Client: My target is the regulatory protein RecX from an FCB group bacterium, possibly just one domain of it. The site is a largely helical surface near the end of the chain.

The target sequence is: MHNPKNIPLEEILNKMRKYCAFQERCVSDVKKKIDKFLVSKNDKIQIINSLTIERYIDEERFAISYCQGKFNTKKWGKQKITNELIKKKISRENIETAINSISKIDYIKSLNNLIDFKIKFIKDKDVFKRNGKLARFLLQRGYEFDIIWNQINKNKIKNE

My starting minibinder, 73 residues long, is: MPDDGLSPEERRRVMERFGKHFMRFMDELERDGGRGTRRELMNAFLAQFFRRNPDLDEAERAFARRILREFFQ

Here is the predicted structure of the unmutated complex.
């Protein structure tokens, strides 16, 4: 027997505890999950507050975990990670903390690995078209143009 | 360090706009079959960039020209 409209608030809270325990969740993720139940605005606020007090939700912890995960597995640059965190309504302070958790050395290394990977597939010999295609690829992955420019210029000096 | 009179933050802002324009320009170039000499493409890039960013002052414009020159020399 299924009765989602009359589920007690404590049972919904327990379902949300399980949801948060499975994987790091931000407030916006949990709000979307709660919206599948018929709860008042006040009850939704109460559930979010309870989960936060109990440390099931921690927006800083979420932002850092998300950022590190996307950087390490998808090789996303900081701009793409930032934009995705903004879509998840993460605060500017927590986004900044998360982005700053990526070391400069690791960030440059990831960028150079992507350069080495992509340049093998660019057939153009003309420097404008070759470097342009390379830069666009890296920009699309969310790397900043200034750091891209610096790394491509270092390679140009090395090859000459 | 470049002697352009720009703060590091001002350079970052110009570079960000440059990157956004660059992505658009390269997408359009590939759709058009990659036509044009290097000089023609660089000139078109800058003309479009300045047209889209009319608020840039002379120091910022000079910086953008230097970035493009150094990137594609």
């Amino acid at each position: 027997m299924h009765n989602p409209k009359n589920i007690p608030l404590e049972e919904i809270l327990n379902k949300m505890r399980k949801y948060c325990a499975f994987q790091e969740r931000c407030v916006s993720d949990v709000k979307k999950k709660i919206d599948k139940f018929l709860v008042s605005k006040n009850d939704k606020i109460q559930i979010i507050n309870s989960l936060t007090i109990e440390r099931y939700i921690d927006e800083e912890r979420f932002a850092i975990s998300y950022c590190q995960g996307k950087f390490n597995t998808k090789k996303w640059g900081k701009q793409k990670i930032t934009n995705e965190l903004i879509k998840k309504k993460i605060s500017r302070e927590n986004i900044e903390t998360a982005i700053n958790s990526i070391s400069k050395i690791d960030y440059i290394k990831s960028l150079n690995n992507l350069i080495d990977f992509k340049i093998k597939f660019i057939k153009d010999k003309d420097v404008f078209k070759r470097n342009g295609k390379l830069a666009r690829f890296l920009l699309q992955r969310g790397y900043e143009f200034d750091i891209i420019w610096n790394q491509i210029n270092k390679n140009k000096i090395k090859n000459e | 360090m470049p002697d352009d009179g720009l703060s590091p933050e001002e350079r970052r802002r110009v570079m960000e706009r440059f990157g956004k324009h660059f992505m658009r320009f390269m997408d359009e170039l590939e759709r058009d079959g990659g036509r044009g000499t290097r000089r023609e493409l660089m000139n078109a890039f800058l003309a479009q960039f300045f047209r889209r960013n009319p608020d840039l002052d002379e120091a910022e414009r000079a910086f953008a020209r230097r970035i493009l020159r150094e990137f594609f020399q």

Consultant: Every structure and binding outcome here comes from prediction, not measurement. The target residues I name run from Asp126 to Lys156; lower numbers belong to the binder. Initially, the binder's first helix stretches from Phe145 to Phe128, forming salt bridges with Arg136 along the way. Its second helix meets Phe128 and Asp126, and its third lies against Asn131 and Trp149. Each step is compared with the baseline, the best design so far.

Client: What do L29F and R38K do?

Consultant: Predicted binding is essentially unchanged, so the baseline stays. In the second helix, Lys38 trades arginine's salt bridge with Asp126 for packing against Phe128. In the first, Phe29 reaches Lys129, where leucine only grazed Phe128. Gains and losses may cancel.

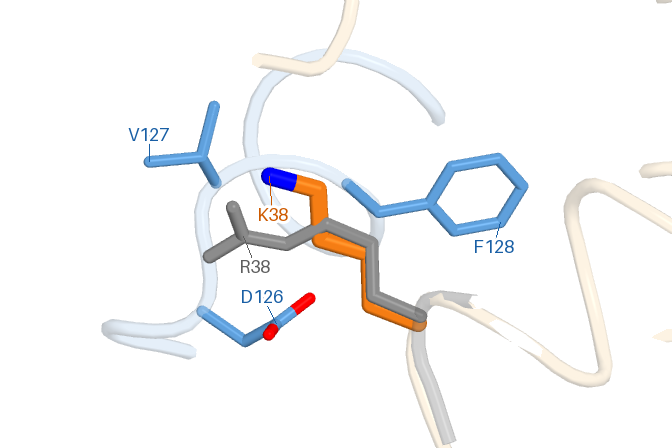
R38K beside Asp126 and Phe128, with the old side chain gray, the new one orange and target residues blue. Here and below, any dashes link polar atoms that lie close in one sampled model; the description keeps to bonds found in a majority of the models.

Client: How about E16P, I67S and F71W?

Consultant: The predicted effect is negative. In the third helix, Trp71 adds Phe128 but loses the backbone hydrogen bond to Asn131, while Ser67 still meets Trp149. Position 16 has no steady target contact either way, though proline could strain the first helix.

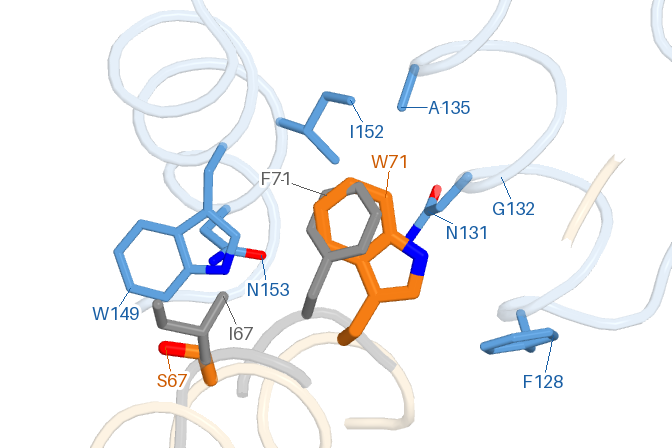
F71W and I67S with target Phe128, Asn131 and Trp149.

Client: And R12Y, L41E, E70R and F71M?

Consultant: This comes out about level in the prediction and is not kept. Arg70 still rests on Trp149 but lacks glutamate's backbone hydrogen bond to Lys156. Met71 retains the Asn131 bond and packing with Trp149 and Ile152, so a flexible hydrophobic chain seems able to replace the ring. Tyr12 settles against Asp146, and Glu41 stays on Phe128.

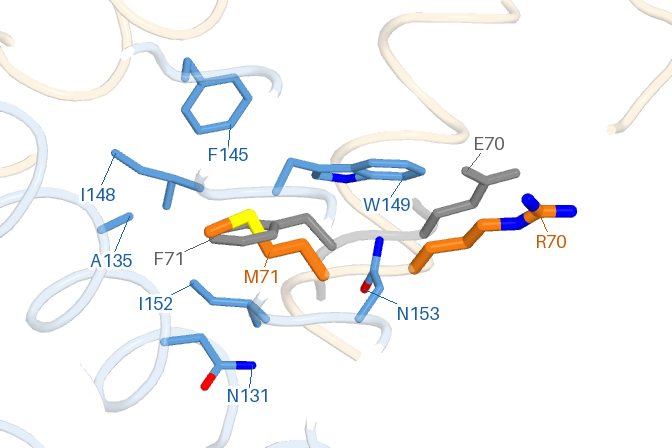
F71M and E70R near target Asn131, Trp149 and Ile152.

Client: What follows from R12A, M26I, R38Q and L41V?

Consultant: The modelled interaction gets weaker. Gln38 gives up the Asp126 salt bridge, and Ile26 the backbone hydrogen bond to Arg136. Both also vanish harmlessly in the first step, so the cost may lie elsewhere, perhaps in placing beta-branched isoleucine and valine within helices.

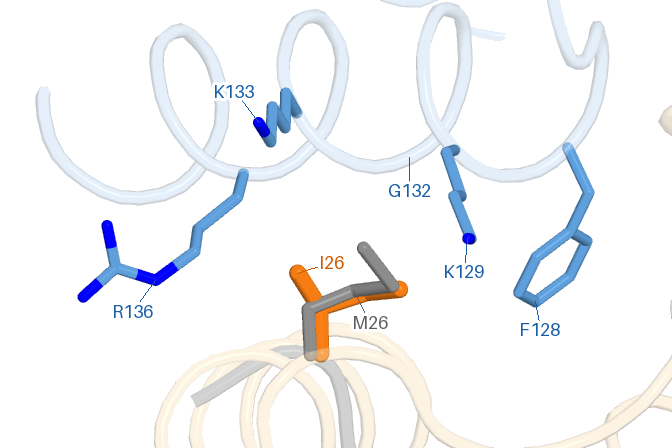
M26I among target Phe128, Gly132 and Arg136.

Client: What about R12K, M15F and A44R?

Consultant: Predicted binding is improved, and this becomes the baseline. In the first helix, Lys12 forms a salt bridge with Asp146, which arginine only brushed. Phe15 meets Phe145, Asp146 and Trp149 as methionine did, and its ring may suit those aromatic neighbours better. Arg44 makes no steady target contact. No single substitution can take the credit.

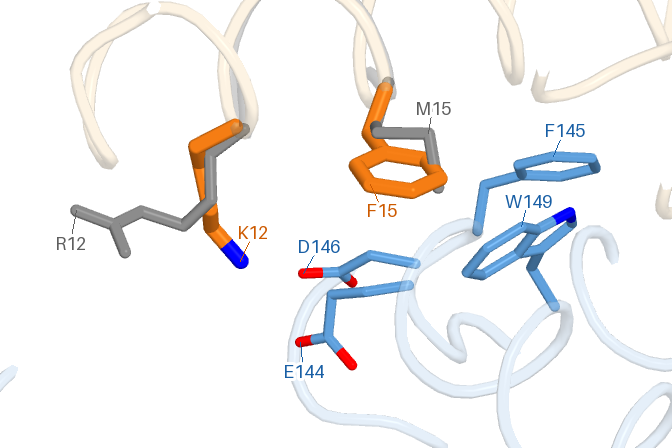
M15F and R12K facing target Phe145, Asp146 and Trp149.

Client: On that baseline, what do M23V, L41H, F71M and Q73S give?

Consultant: The design comes out ahead in the prediction, and all four carry forward. At the binder's tip, Ser73 makes a backbone hydrogen bond to Lys156, which glutamine hardly reached. Val23 keeps Arg136 and Leu139 but leaves Gln140, His41 stays on Phe128, and Met71 holds Phe145, Trp149 and Ile152. Anchoring the tip may help. The Lys12 salt bridge disappears, so it looks dispensable.

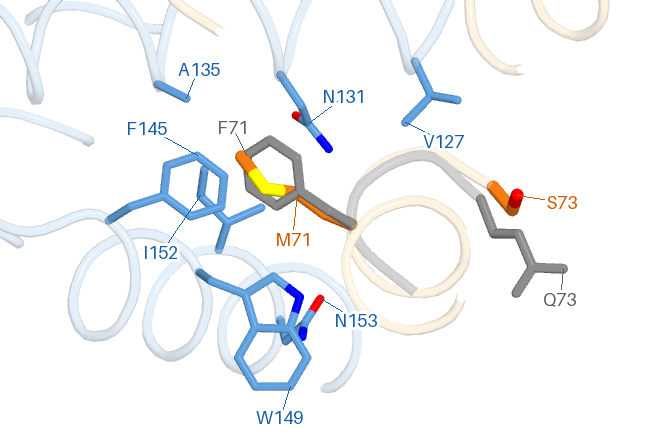
F71M and Q73S with target Val127, Asn131 and Trp149.

Client: How do F18E and E70K fare?

Consultant: The predicted effect is strongly negative. In the first helix, Glu18 largely abandons the packing that phenylalanine had with Phe145. Lys70 loses both Trp149 and the Lys156 bond. Since a positive charge at 70 is tolerated in the third step, I suspect the acid beside hydrophobic Phe145, though it is not isolated.

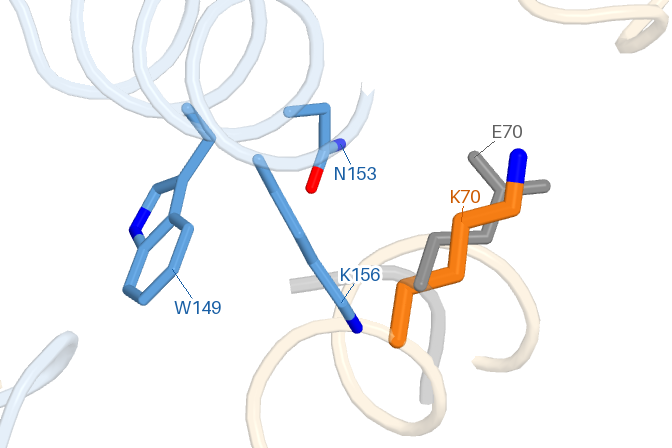
E70K near target Trp149, Asn153 and Lys156.

Client: And F22L with L56F?

Consultant: This is expected to be a stronger binder and becomes the baseline. Position 22, in the first helix, moves from Gly132 and Ala135 to Phe145, while Phe45 gains Phe128 and Met71 packs against Asn131. The smaller leucine may let the surrounding helices settle. Loop position 56 has no steady target contact before or after, but could act through the fold.

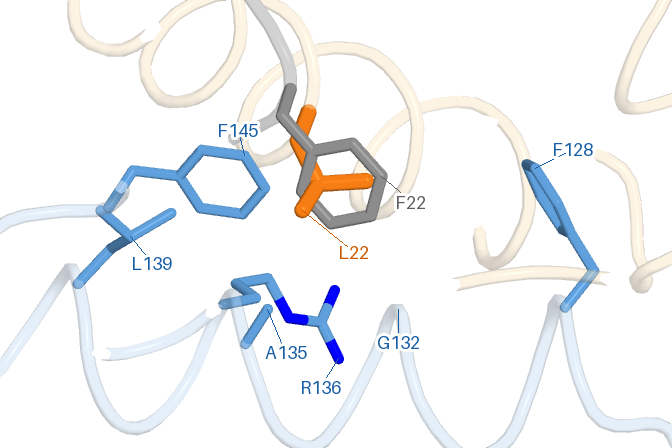
F22L amid target Gly132, Ala135 and Phe145.

Client: What happens with G19A, F25L, H41N and F72L?

Consultant: Predicted binding is reduced. Positions 25, 41 and 72, one on each helix, still touch Phe128, but all lose their rings, and Leu72 no longer reaches Gly132. Thinner cover around Phe128 may outweigh Ala19's new packing against Leu139 and Phe145.

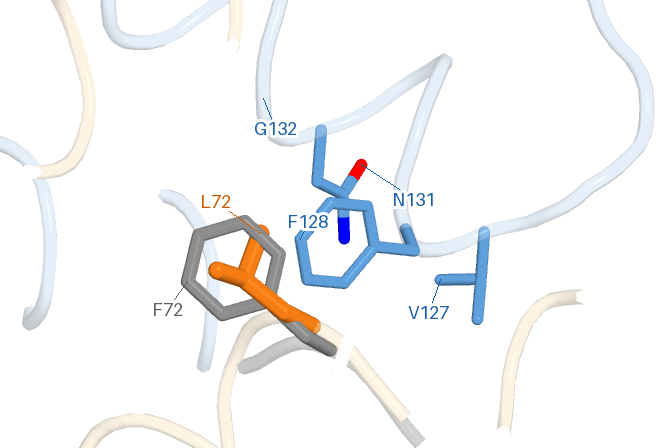
F72L beside target Phe128, Asn131 and Gly132.

Client: What about M1L and L22Y?

Consultant: That pair comes out behind in the prediction. Tyr22 keeps Phe145, adds packing and hydrogen bonds to the backbone of Phe128 and Gly132, while Leu1 loses methionine's contact with Trp149. Extra contacts need not help: burying a bulky ring and its hydroxyl may cost more than it returns.

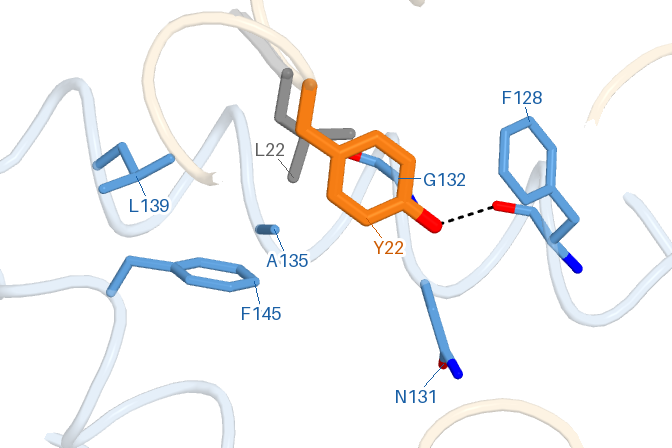
L22Y among target Phe128, Gly132 and Phe145.

Client: And F15M, F25L and D27Y?

Consultant: The modelled interaction gets much weaker. In the first helix, Tyr27 only skims Arg136, where aspartate formed a salt bridge. Met15 and Leu25 keep their predecessors' partners but are no longer aromatic. The lost charge pair is a plausible cause, possibly compounded by poorer packing.

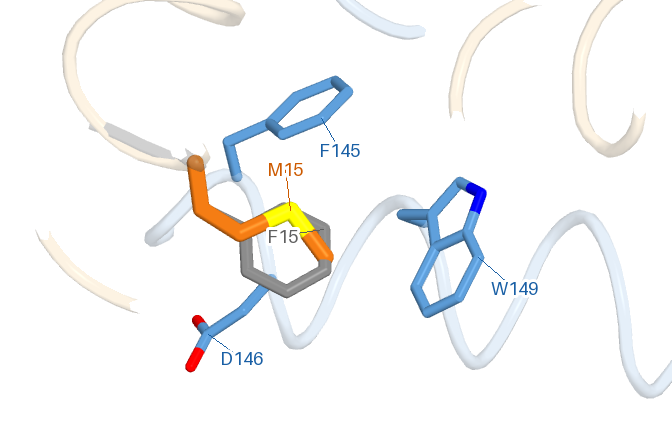
F15M against target Phe145, Asp146 and Trp149.

Client: What do I67Y and F72Y do in the third helix?

Consultant: Predicted binding is sharply reduced. Tyr67 still meets Phe145 and Trp149 but loses the backbone hydrogen bond to the latter, and Phe15 and Glu70 slip off Trp149 too. Tyr72 shifts from Asn131 and Gly132 toward Val127. These positions seem short of room for larger, more polar side chains.

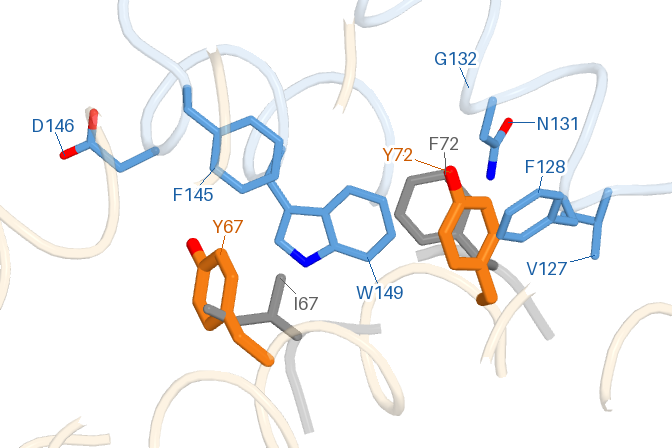
F72Y and I67Y with target Phe128, Phe145 and Trp149.

Client: How about R38L, F45R, L68V and E70D?

Consultant: This is expected to be a far weaker binder. Leu38 cannot form the Asp126 salt bridge, and Arg45, Val68 and His41 all lose touch with Phe128. The shorter Asp70 loses its bond to Lys156, as does Ser73. Both the second helix and the binder's tip appear to loosen.

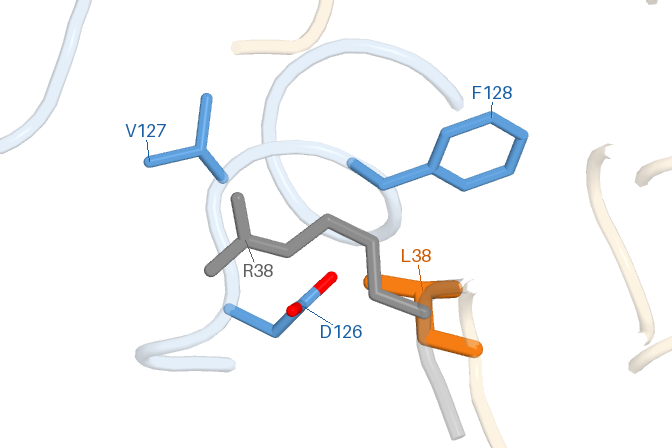
R38L beside target Asp126, Val127 and Phe128.

Client: What comes of D27E, E70I, F72L and S73E?

Consultant: It falls far behind in the prediction, and the complex is too uncertain for new contacts to be read. The replaced residues held Arg136, Trp149, Phe128 and Lys156, so several anchors may be disturbed at once.

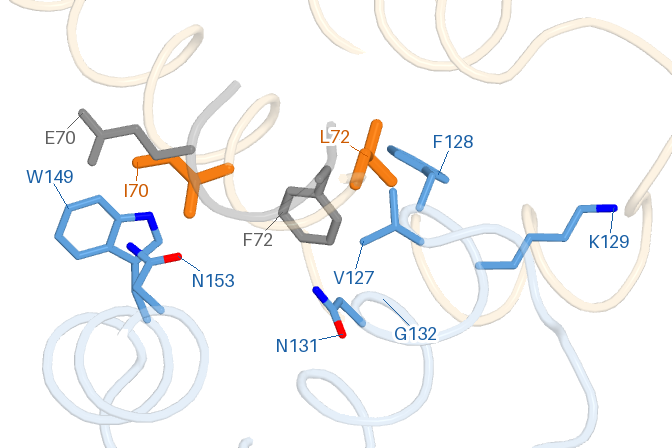
E70I and F72L, overlaid on the baseline's pose, near target Phe128 and Trp149.

Client: And V23I with M42R?

Consultant: The predicted effect is about neutral, so neither is adopted. Ile23 meets Arg136 and Leu139 just as valine does. Arg42 retains little of methionine's packing with Phe128, which suggests that this second-helix contact is secondary.

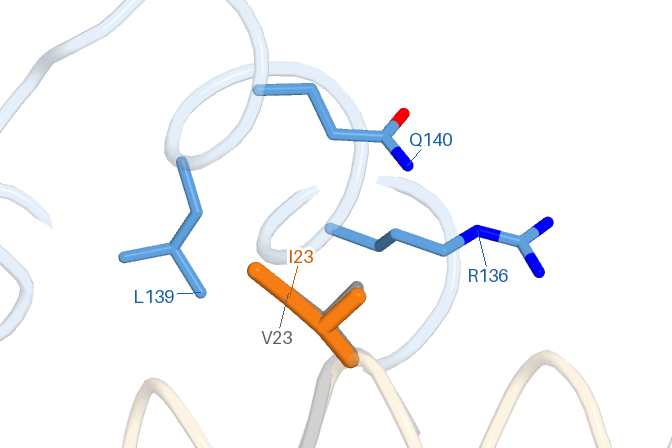
V23I next to target Arg136, Leu139 and Gln140.

Client: What about F15A and M71G?

Consultant: Predicted binding is roughly unchanged, and the baseline stands. Both positions lose their packing around Phe145 and Trp149, though Gly71 keeps the backbone hydrogen bond to Asn131. Phe63 moves onto Trp149 and Leu68 onto Phe128, perhaps compensating, but the contacts do not fully explain this tolerance.

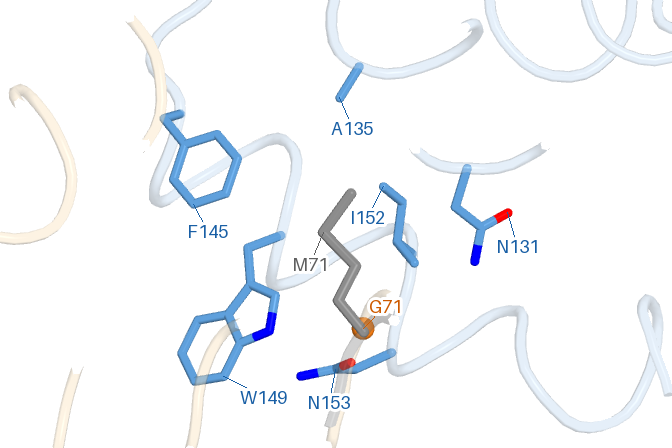
M71G with target Asn131, Phe145 and Trp149.

Client: How do F15Y, L22Q and M42I fare?

Consultant: The modelled interaction weakens. Gln22 leaves Phe145 for Leu139, putting a polar amide in greasy surroundings, which may be unfavorable. Tyr15 and Ile42 keep the same partners, but the backbone hydrogen bonds from Ile67 to Trp149 and Ser73 to Lys156 are lost.

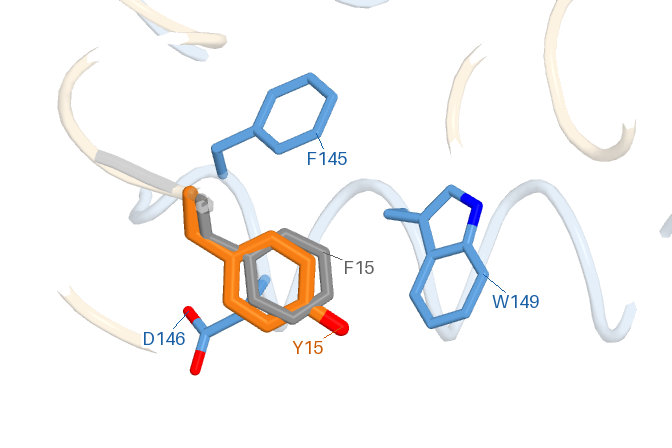
F15Y facing target Phe145, Asp146 and Trp149.

Client: And L22F with S73G?

Consultant: The predicted effect is negative. Phe22 returns to Gly132 and Ala135, and the Phe45 and Met71 packing that arrived with leucine disappears, supporting the idea that leucine fits better. Gly73 also loses the Lys156 bond, so the blame may be shared.

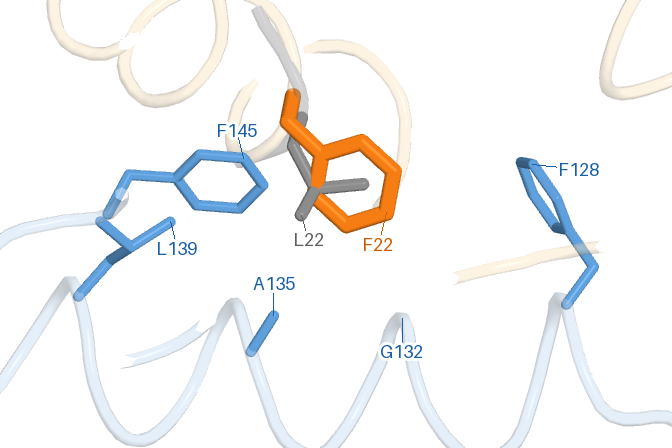
L22F amid target Phe128, Gly132, Ala135 and Phe145.

Client: Which design is best overall?

Consultant: The baseline from the eighth step, carrying R12K, M15F, F22L, M23V, L41H, A44R, L56F, F71M and Q73S. It is expected to be a much stronger binder than the start, and its interface is confidently predicted.

Its sequence is: MPDDGLSPEERKRVFERFGKHLVRFMDELERDGGRGTRREHMNRFLAQFFRRNPDFDEAERAFARRILREMFS

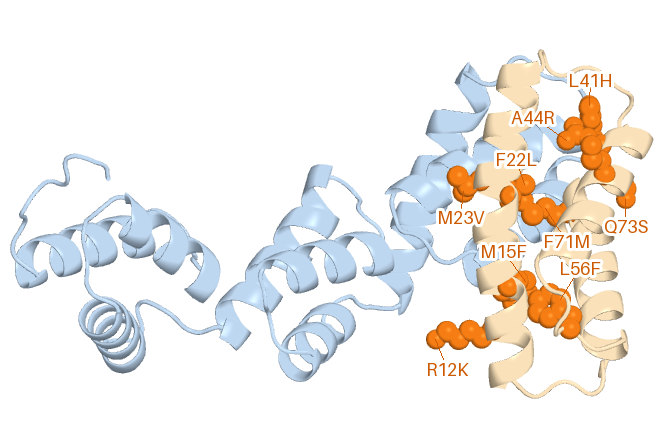
The final complex, with the target pale blue, the binder pale orange and side chains that differ from the start as orange spheres.

Client: So what does this target want from a binder?

Consultant: The predictions favor hydrophobic cover on two aromatic patches. Target Phe128 takes rings from binder Phe25, His41, Phe45 and Phe72. Target Phe145 and Trp149 take Phe15, Phe18, Leu22, Ile67 and Met71, with a medium aliphatic chain apparently best at 22. Around these, they favor acids at 27 and 30 for Arg136, a basic residue at 38 near Asp126, and backbone hydrogen bonds to Asn131, Trp149 and Lys156. Positions 15, 23, 42 and 71 look more forgiving.

Because the substitutions come in groups, each preference is an inference. On that footing, avoid charges at 18 and 45, rings or polar groups at 22, tyrosines at 67 and 72, and stripping away the acid at 27 or the rings around Phe128.